The target is a RelE/ParE family toxin of a type II toxin-antitoxin system from Holophagaceae, possibly a single domain of it: MATLKILFTDRALREMREILGFIAQDNPGAASDLAEQIMKSLDNKARFPKSGRRIPEAPDHPARELILPPCRIFYSMNEKALHVLGLIRSEQQFLLSRLGH

The starting binder is a nanobody (VHH): QVQLVETGGGLVQAGGSLRLSCAASGNFFLIFSMGWYRQAPGKQRELVAAIIGSRRIDYADSVQGRFTISRDNAKNAVYLQMNSLTPEDTAVYFCNARVLVLGIEPSYLDYWGQGTQVTVSS

Predicted structure:
Amino acid sequence: MATLKILFTDRALREMREILGFIAQDNPGAASDLAEQIMKSLDNKARFPKSGRRIPEAPDHPARELILPPCRIFYSMNEKALHVLGLIRSEQQFLLSRLGH
Amino acid sequence: QVQLVETGGGLVQAGGSLRLSCAASGNFFLIFSMGWYRQAPGKQRELVAAIIGSRRIDYADSVQGRFTISRDNAKNAVYLQMNSLTPEDTAVYFCNARVLVLGIEPSYLDYWGQGTQVTVSS
């Protein structure tokens, strides 16, 4: 199985920076651990992109989610790439607009 | 761009101790790991000790029990306490930092210091 390239949208980059930056204020090492976990989990989805479940709040949307506490990570894929669409903390309200464009 | 400044090298007699320091400065989002590598003449650069993430510490087998790595997150600094030194520890010691760079394709970049000479005499 081919491994898809992982690409982040501008929203996903901003959200990742916000989550990791907040943690890093008090514990830079924990922020580094979470960043590693995020990238490893995305690498797994880049190999097996259909293994993520549909988003419960938007089951008809083609995007999928990856649960990696404290984060929910949203992604879509085509034949060339896995697109990371957004990242939220698990307690944040899901908004369909995060699945973007 | 990350800059690494090493201090603390020098000449010491066998059985002695040295403490190396390395501080990172510059524009970066997140340092993933910091550590020390060394290179003796005619040899490849090898890992000595590294701190990865919050708690993982890796030591080369040859320094386990004699060297201790520690870090100061407020200063983005890493330290290597080297005890019970032997002539086989003679090398240039390099500080390394692996940094997460955020972009459309996130990546890790390695930065290296210029090195500090450690010489252990008989």
């Amino acid at each position: 199985m081919a491994t898809l390239k992982i690409l982040f949208t501008d929203r996903a980059l901003r959200e990742m920076r916000e989550i990791l930056g907040f943690i890093a204020q008090d514990n830079p090492g924990a922020a580094s651990d979470l960043a590693e976990q995020i990238m490893k989990s995305l690498d797994n989805k880049a190999r097996f992109p259909k293994s993520g479940r549909r988003i419960p709040e938007a089951p008809d949307h083609p995007a999928r989610e990856l649960i990696l506490p404290p984060c929910r990570i949203f992604y879509s894929m085509n034949e060339k790439a896995l697109h990371v669409l957004g990242l939220i903390r698990s307690e944040q309200q899901f908004l369909l607009s995060r699945l973007g464009h | 761009q990350v800059q690494l400044v090493e201090t603390g090298g020098g000449l010491v007699q066998a059985g002695g101790s040295l403490r190396l320091s390395c501080a990172a400065s510059g524009n970066f989002f997140l340092i993933f790991s910091m550590g020390w590598y060394r290179q003796a003449p005619g040899k490849q650069r090898e890992l000595v000790a590294a701190i990865i993430g919050s708690r993982r510490i890796d030591y080369a087998d040859s320094v386990q029990g004699r060297f201790t790595i520690s870090r100061d997150n407020a200063k983005n600094a890493v330290y290597l306490q080297m005890n019970s030194l032997t002539p086989e520890d003679t090398a240039v010691y390099f500080c390394n930092a692996r940094v997460l760079v955020l972009g459309i394709e996130p990546s890790y970049l390695d930065y290296w210091g210029q090195g500090t000479q450690v010489t252990v005499s008989s």

The site spans a target strand, Lys5 to Phe8, and a mostly helical surface from Leu13 to Met39. The binder's CDR3 lies against the strand and reaches Met16, Arg17 and Met39. CDR1 covers Leu20, Ala31, Ser32 and Glu36, while CDR2 meets Gly29 and Asp33. Residues are numbered sequentially along each chain, not by an antibody scheme.

All structures and outcomes here come from computation, not from experiment. Each variant is built on and compared with the reference, the best design so far, which is initially the starting nanobody.

## Positions 29 and 106

F29Y+P106A ranks far lower than the reference. In the starting design, the binder's Phe29 rests on target Arg17 and Leu20, and its Pro106 sits against target Phe8 and Met39. The variant adds a hydroxyl at one nonpolar contact and shrinks the other. It yields no reliable pose, and either replacement could be responsible.

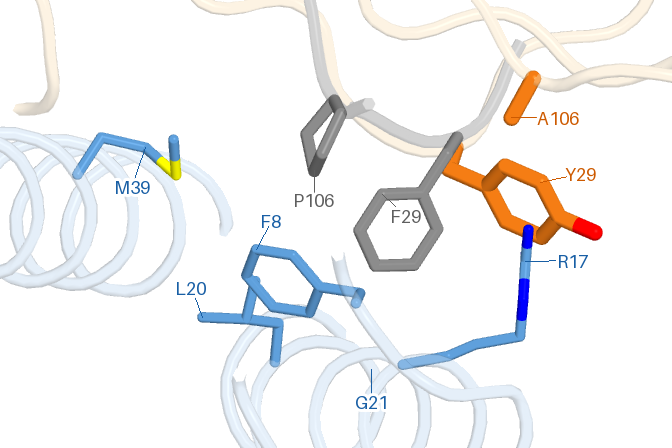
F29Y+P106A laid onto the earlier pose near target Phe8, Arg17, Leu20 and Met39, with old side chains gray, new ones orange and target residues blue. Throughout, dashed lines are the polar contacts of just the one model drawn; the discussion ignores those that don't recur across predictions.

## Positions 53 and 100

With G53N+L100Q, predicted binding is weaker. The binder's Gly53 only grazes target Gly29, Ser32 and Asp33, and its Leu100 lies at the edge of target Leu20 and Ala35. The new amides might crowd the first spot or bring unwanted polarity to the second, but the variant cannot be placed with confidence and the effects cannot be separated.

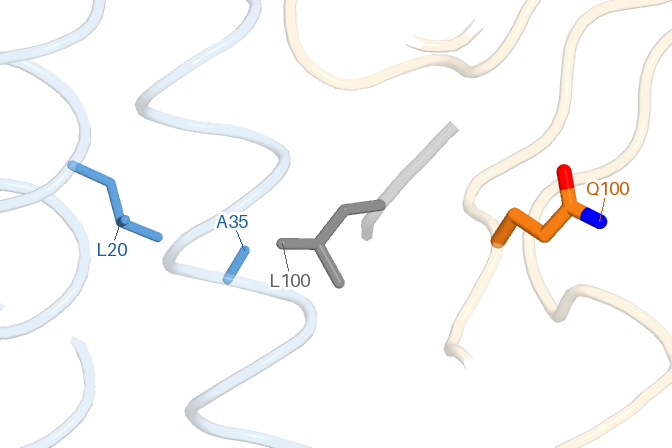
L100Q laid onto the earlier pose, beside target Leu20 and Ala35.

## Position 106

P106V ranks higher and becomes the reference. Valine keeps proline's contacts with target Phe8 and Met39. Elsewhere, the binder's Phe29 now reaches target Gly21, and its Arg56 forms a salt bridge with target Glu36, though it also nears the like charge of target Lys40. Valine stays nonpolar while removing proline's backbone constraint, which may let the binder settle better.

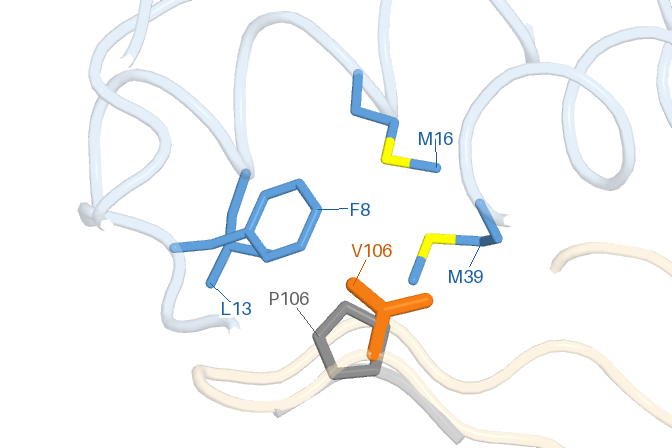
P106V among target Phe8, Leu13, Met16 and Met39.

## Position 100

L100R makes predicted binding much weaker. The binder's Leu100 has only marginal contact with target Leu20 and Ala35, yet with arginine there is no dependable pose. A long, charged side chain probably fits poorly beside these nonpolar residues. Light contact does not mean that a position is free to vary.

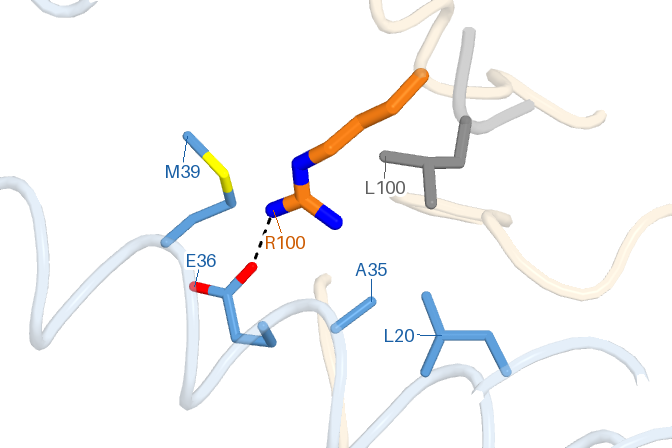
L100R with target Leu20, Ala35, Glu36 and Met39.

## Position 30

L30F falls far below the reference. The binder's Leu30 sits against target Ala31, whereas the phenylalanine variant has no well-defined placement. Both side chains are hydrophobic, so shape is the likelier issue: a broad, rigid ring may not fit where a branched chain does.

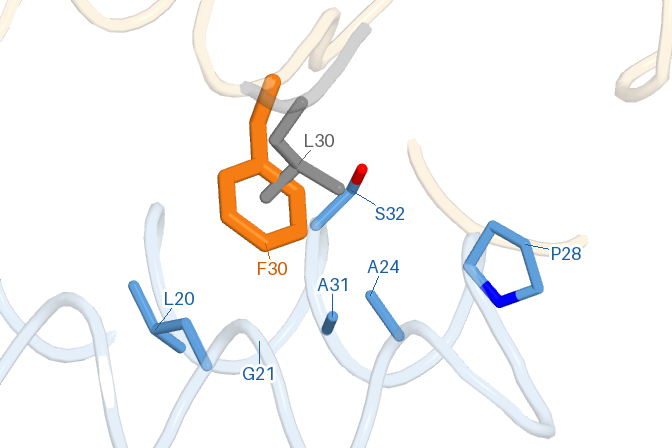
L30F near target Leu20, Gly21, Ala24, Pro28, Ala31 and Ser32.

## Position 29

For F29Y alone, predicted binding is much weaker. The binder's Phe29 lies across target Arg17, Leu20 and Gly21, and adding just a hydroxyl leaves the pose uncertain. The ring's tip may have no room for it, or no partner to replace the water it loses. This replacement could account for the earlier F29Y+P106A result, so the effect of alanine at 106 remains unknown.

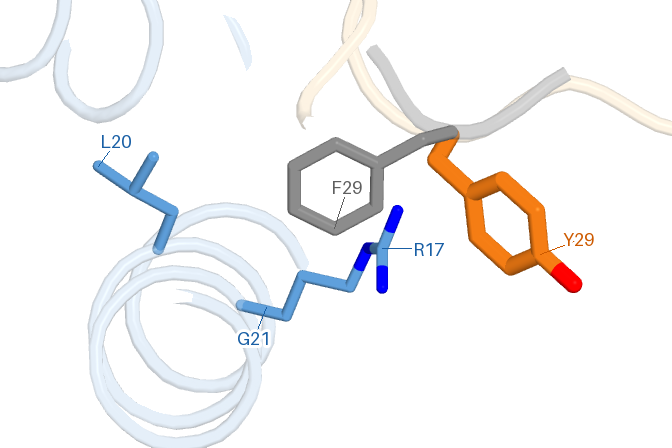
F29Y against target Arg17, Leu20 and Gly21.

## Position 53

G53R ranks far lower. Glycine lets the binder's CDR2 skim target Gly29, Ser32 and Asp33, while arginine gives no trustworthy pose. A positive charge looks attractive near an aspartate, but the bulk that comes with it may prevent this close approach.

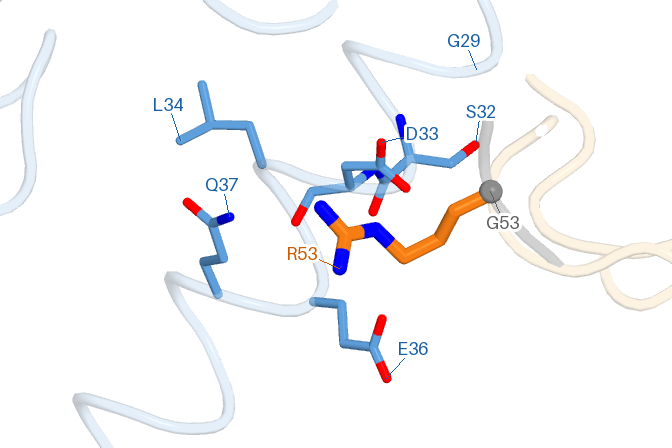
G53R laid onto the earlier pose, by target Gly29, Ser32, Asp33, Glu36 and Gln37.

## Serine at 53

Predicted binding is weaker with G53S. Unlike glycine, the binder's Ser53 presses against target Ser32 and Asp33 and hydrogen-bonds to Asp33 and Glu36. However, its neighbor Ser54 loses a backbone-to-backbone hydrogen bond with target Gly29. Even a small side chain seems to displace the loop, and the new contacts apparently do not repay that cost.

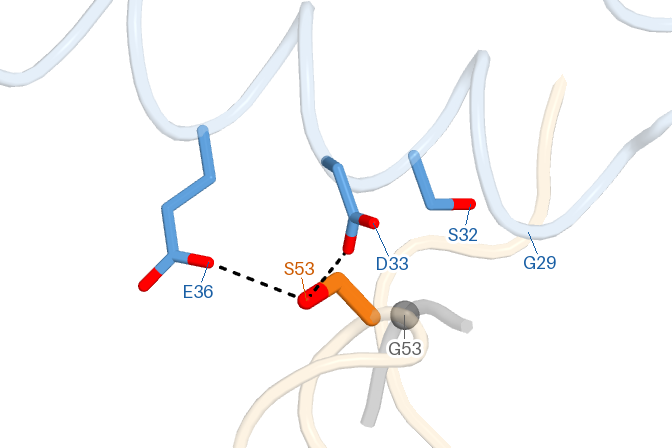
G53S with target Gly29, Ser32, Asp33 and Glu36.

## Position 104

I104M ranks about level with the reference, which stays in place. Like isoleucine, the binder's Met104 leans on target Leu7 and makes a backbone-to-backbone hydrogen bond with Phe8. This spot appears to accept nonpolar side chains of similar size but different shape.

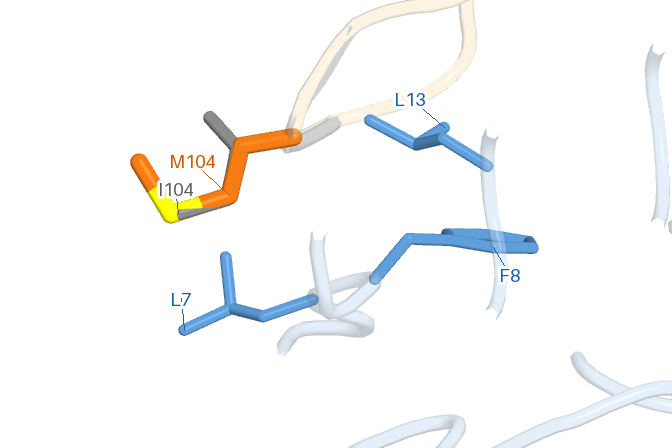
I104M beside target Leu7, Phe8 and Leu13.

## Positions 29 and 105

F29W+E105M ranks much lower. It enlarges the binder's ring over target Arg17, Leu20 and Gly21, and it neutralizes the binder's Glu105, which lies against target Lys5 and Leu7 and forms a salt bridge with Lys5. No reliable pose emerges. Crowding at 29 would agree with the tyrosine result, but the lost charge could also matter.

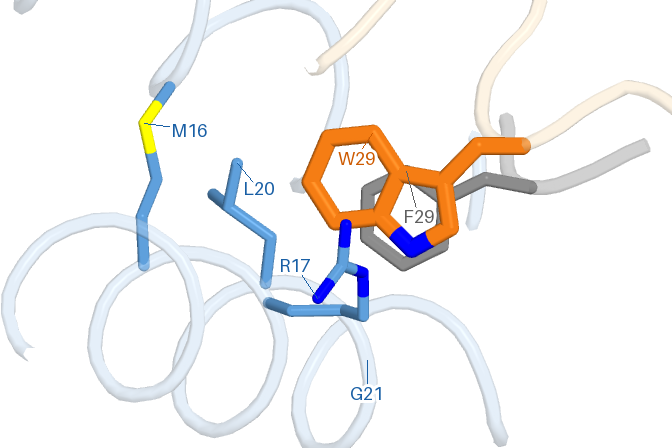
F29W near target Met16, Arg17, Leu20 and Gly21.

## Position 31

With I31V, predicted binding is far weaker. The binder's residue 31 keeps its backbone hydrogen bond to target Ser32, while its Arg56 loses both the salt bridge to target Glu36 and the proximity to Lys40. These changes do not readily explain so large a drop. Isoleucine may help support the shape of the binder's own loops.

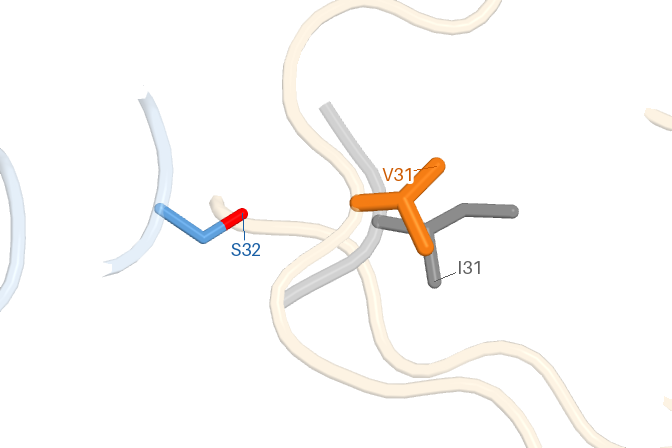
I31V next to target Ser32.

## Serine at 106

V106S ranks lower. The binder's Ser106 still touches target Phe8 but no longer reaches Met39. Binder Leu102 gains a backbone hydrogen bond to target Arg17, but Phe29 loses target Gly21, and Arg56 moves away from target Glu36 and Lys40. This reverses the contact changes that came with valine and suggests that a small polar residue fills the hydrophobic spot poorly.

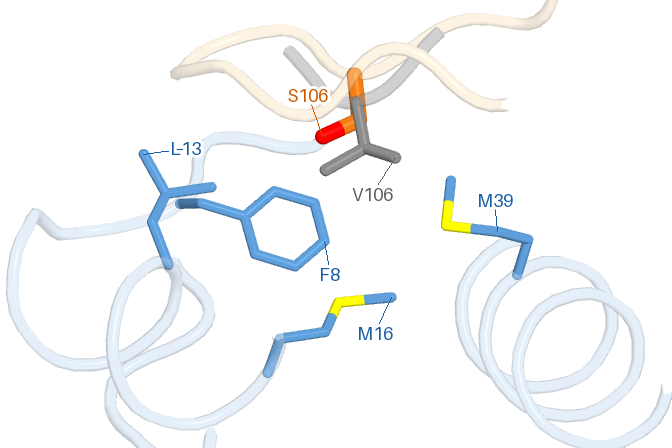
V106S among target Phe8, Leu13, Met16 and Met39.

## Positions 54 and 102

S54N+L102K gives much weaker predicted binding. In the reference, the binder's Ser54 nestles against target Gly29 and hydrogen-bonds to its backbone and to Asp33. Binder Leu102 rests on target Met16 and Arg17. Asparagine could disturb the compact polar fit, and lysine would put a positive charge beside an arginine. The pose is uncertain, and neither replacement can be singled out.

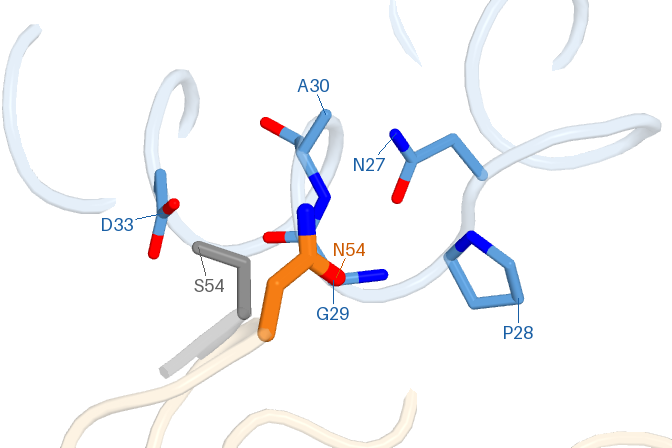
S54N laid onto the earlier pose, near target Asn27, Pro28, Gly29, Ala30 and Asp33.

## Positions 32 and 108

Predicted binding is stronger with F32H+Y108F, and both replacements are carried forward. The binder's Phe32 merely lay against target Glu36, whereas His32 contacts and hydrogen-bonds to both Ser32 and Glu36 of the target. Binder Tyr108 hardly reached Glu36, but Phe108 settles onto target Ala35, Glu36 and Met39.

A polar ring now faces polar partners, and a nonpolar ring covers a largely nonpolar patch. That match may outweigh the loss of binder Ile31's backbone bond to target Ser32 and binder Arg56's salt bridge to Glu36. Arg56 also leaves target Lys40. How the credit divides between the replacements is unknown.

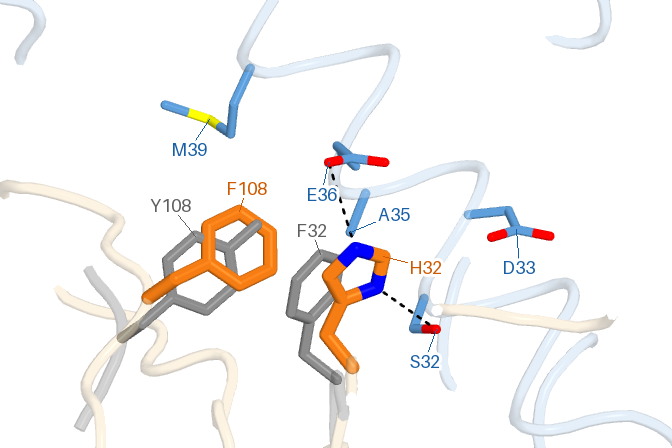
F32H+Y108F against target Ser32, Asp33, Ala35, Glu36 and Met39.

## Position 103

G103R ranks higher and becomes the new reference. The binder's Arg103, like the glycine before it, only brushes target Phe8 and Leu13, so the contacts do not explain the gain. An effect on the conformation of CDR3 is one possibility.

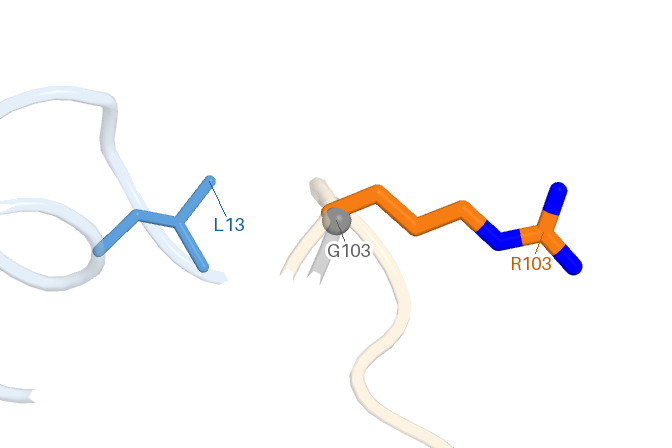
G103R near target Leu13.

## Glutamine at 31

I31Q drops far below the reference. Both the old and new side chains have little contact with target Ser32, but the binder's neighboring Leu30 loses its hold on target Pro28. Together with the valine result, this suggests that Ile31 acts indirectly, with both its size and its nonpolar character helping to position CDR1.

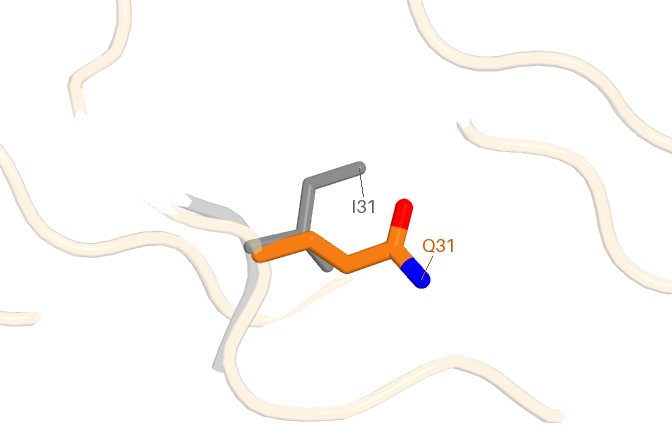
I31Q, with no target residue close enough to be drawn.

## Glycine at 104

I104G weakens predicted binding. The binder loses its contact with target Leu7 and its backbone bond to Phe8, leaving glycine only grazing Phe8 and Leu13. Binder Glu105 also parts from target Lys5, and His32 loses its hydrogen bond to target Glu36. New contacts, from binder Leu102's backbone to target Arg17 and from Val106 to target Met16, do not compensate. Since methionine is tolerated, a sizable nonpolar side chain probably holds this stretch against the target strand.

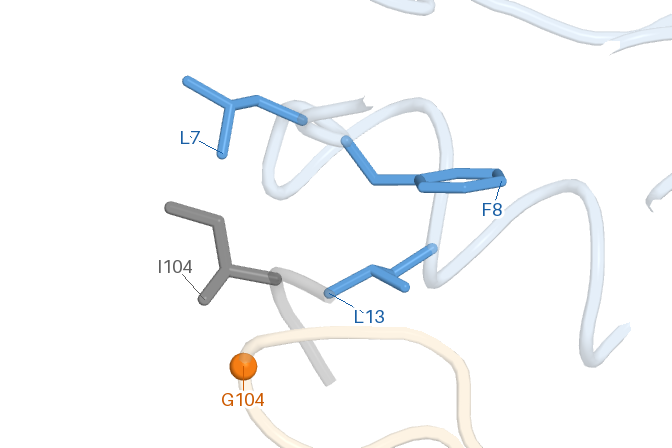
I104G beside target Leu7, Phe8 and Leu13.

## Aspartate at 53

G53D ranks far lower. Where glycine skimmed the target, the binder's Asp53 makes no consistent contact, and the interface rearranges. Binder Arg56 and Arg98 form salt bridges with target Asp33 and Glu36, respectively, and Leu102 gains a backbone bond to target Arg17. Meanwhile, CDR1 loses its contacts with target Gly21 and Pro28 and its hydrogen bond to Glu36. Repulsion from Asp33 may contribute, but neutral and positive replacements also rank lower, which points to limited space or a need for glycine's backbone flexibility.

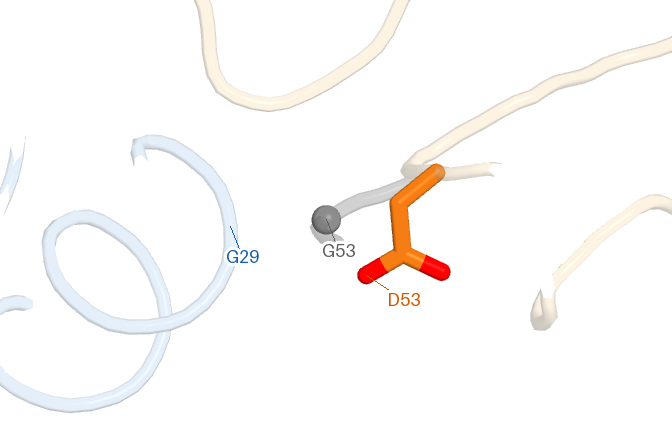
G53D near target Gly29, with the old binder laid onto the new pose.

## The resulting design

The best design carries F32H+G103R+P106V+Y108F. It ranks far higher than the starting nanobody, and its interface is predicted with confidence.

Its sequence is: QVQLVETGGGLVQAGGSLRLSCAASGNFFLIHSMGWYRQAPGKQRELVAAIIGSRRIDYADSVQGRFTISRDNAKNAVYLQMNSLTPEDTAVYFCNARVLVLRIEVSFLDYWGQGTQVTVSS

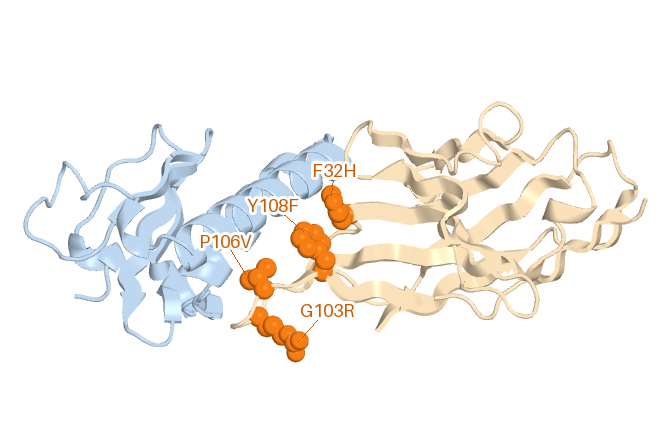
The whole final complex, with the target pale blue, the binder pale orange and the side chains that differ from the start as orange spheres.

## What this target wants

The predictions favor closely fitted nonpolar side chains over much of the site. In CDR1, that means Phe29 on target Arg17, Leu20 and Gly21, and Leu30 on target Pro28, Ala31 and Ser32, with Ile31 retained as a likely support. In CDR3, it means isoleucine or methionine at 104 on target Leu7, valine at 106 on target Phe8 and Met39, and leucine at 100 by target Ala35. Leu102 on target Met16 and Arg17 belongs to the same pattern, although it is never varied alone.

Polar groups are favored where they meet specific partners: binder His32 with target Ser32 and Glu36, Ser54 with target Gly29 and Asp33, and Glu105 with target Lys5. The evidence for each comes from modelled contacts and paired replacements. His32 is favored together with Phe108, which covers target Ala35, Glu36 and Met39. Arginine at 103 helps for reasons the contacts leave open.

The predictions argue against replacing Gly53, enlarging the side chains at 29 or 30, shortening or making polar the one at 31, placing arginine at 100, stripping the side chain from 104, or putting serine at 106. New hydrogen bonds and salt bridges appear to be a poor trade when they disturb the existing fit.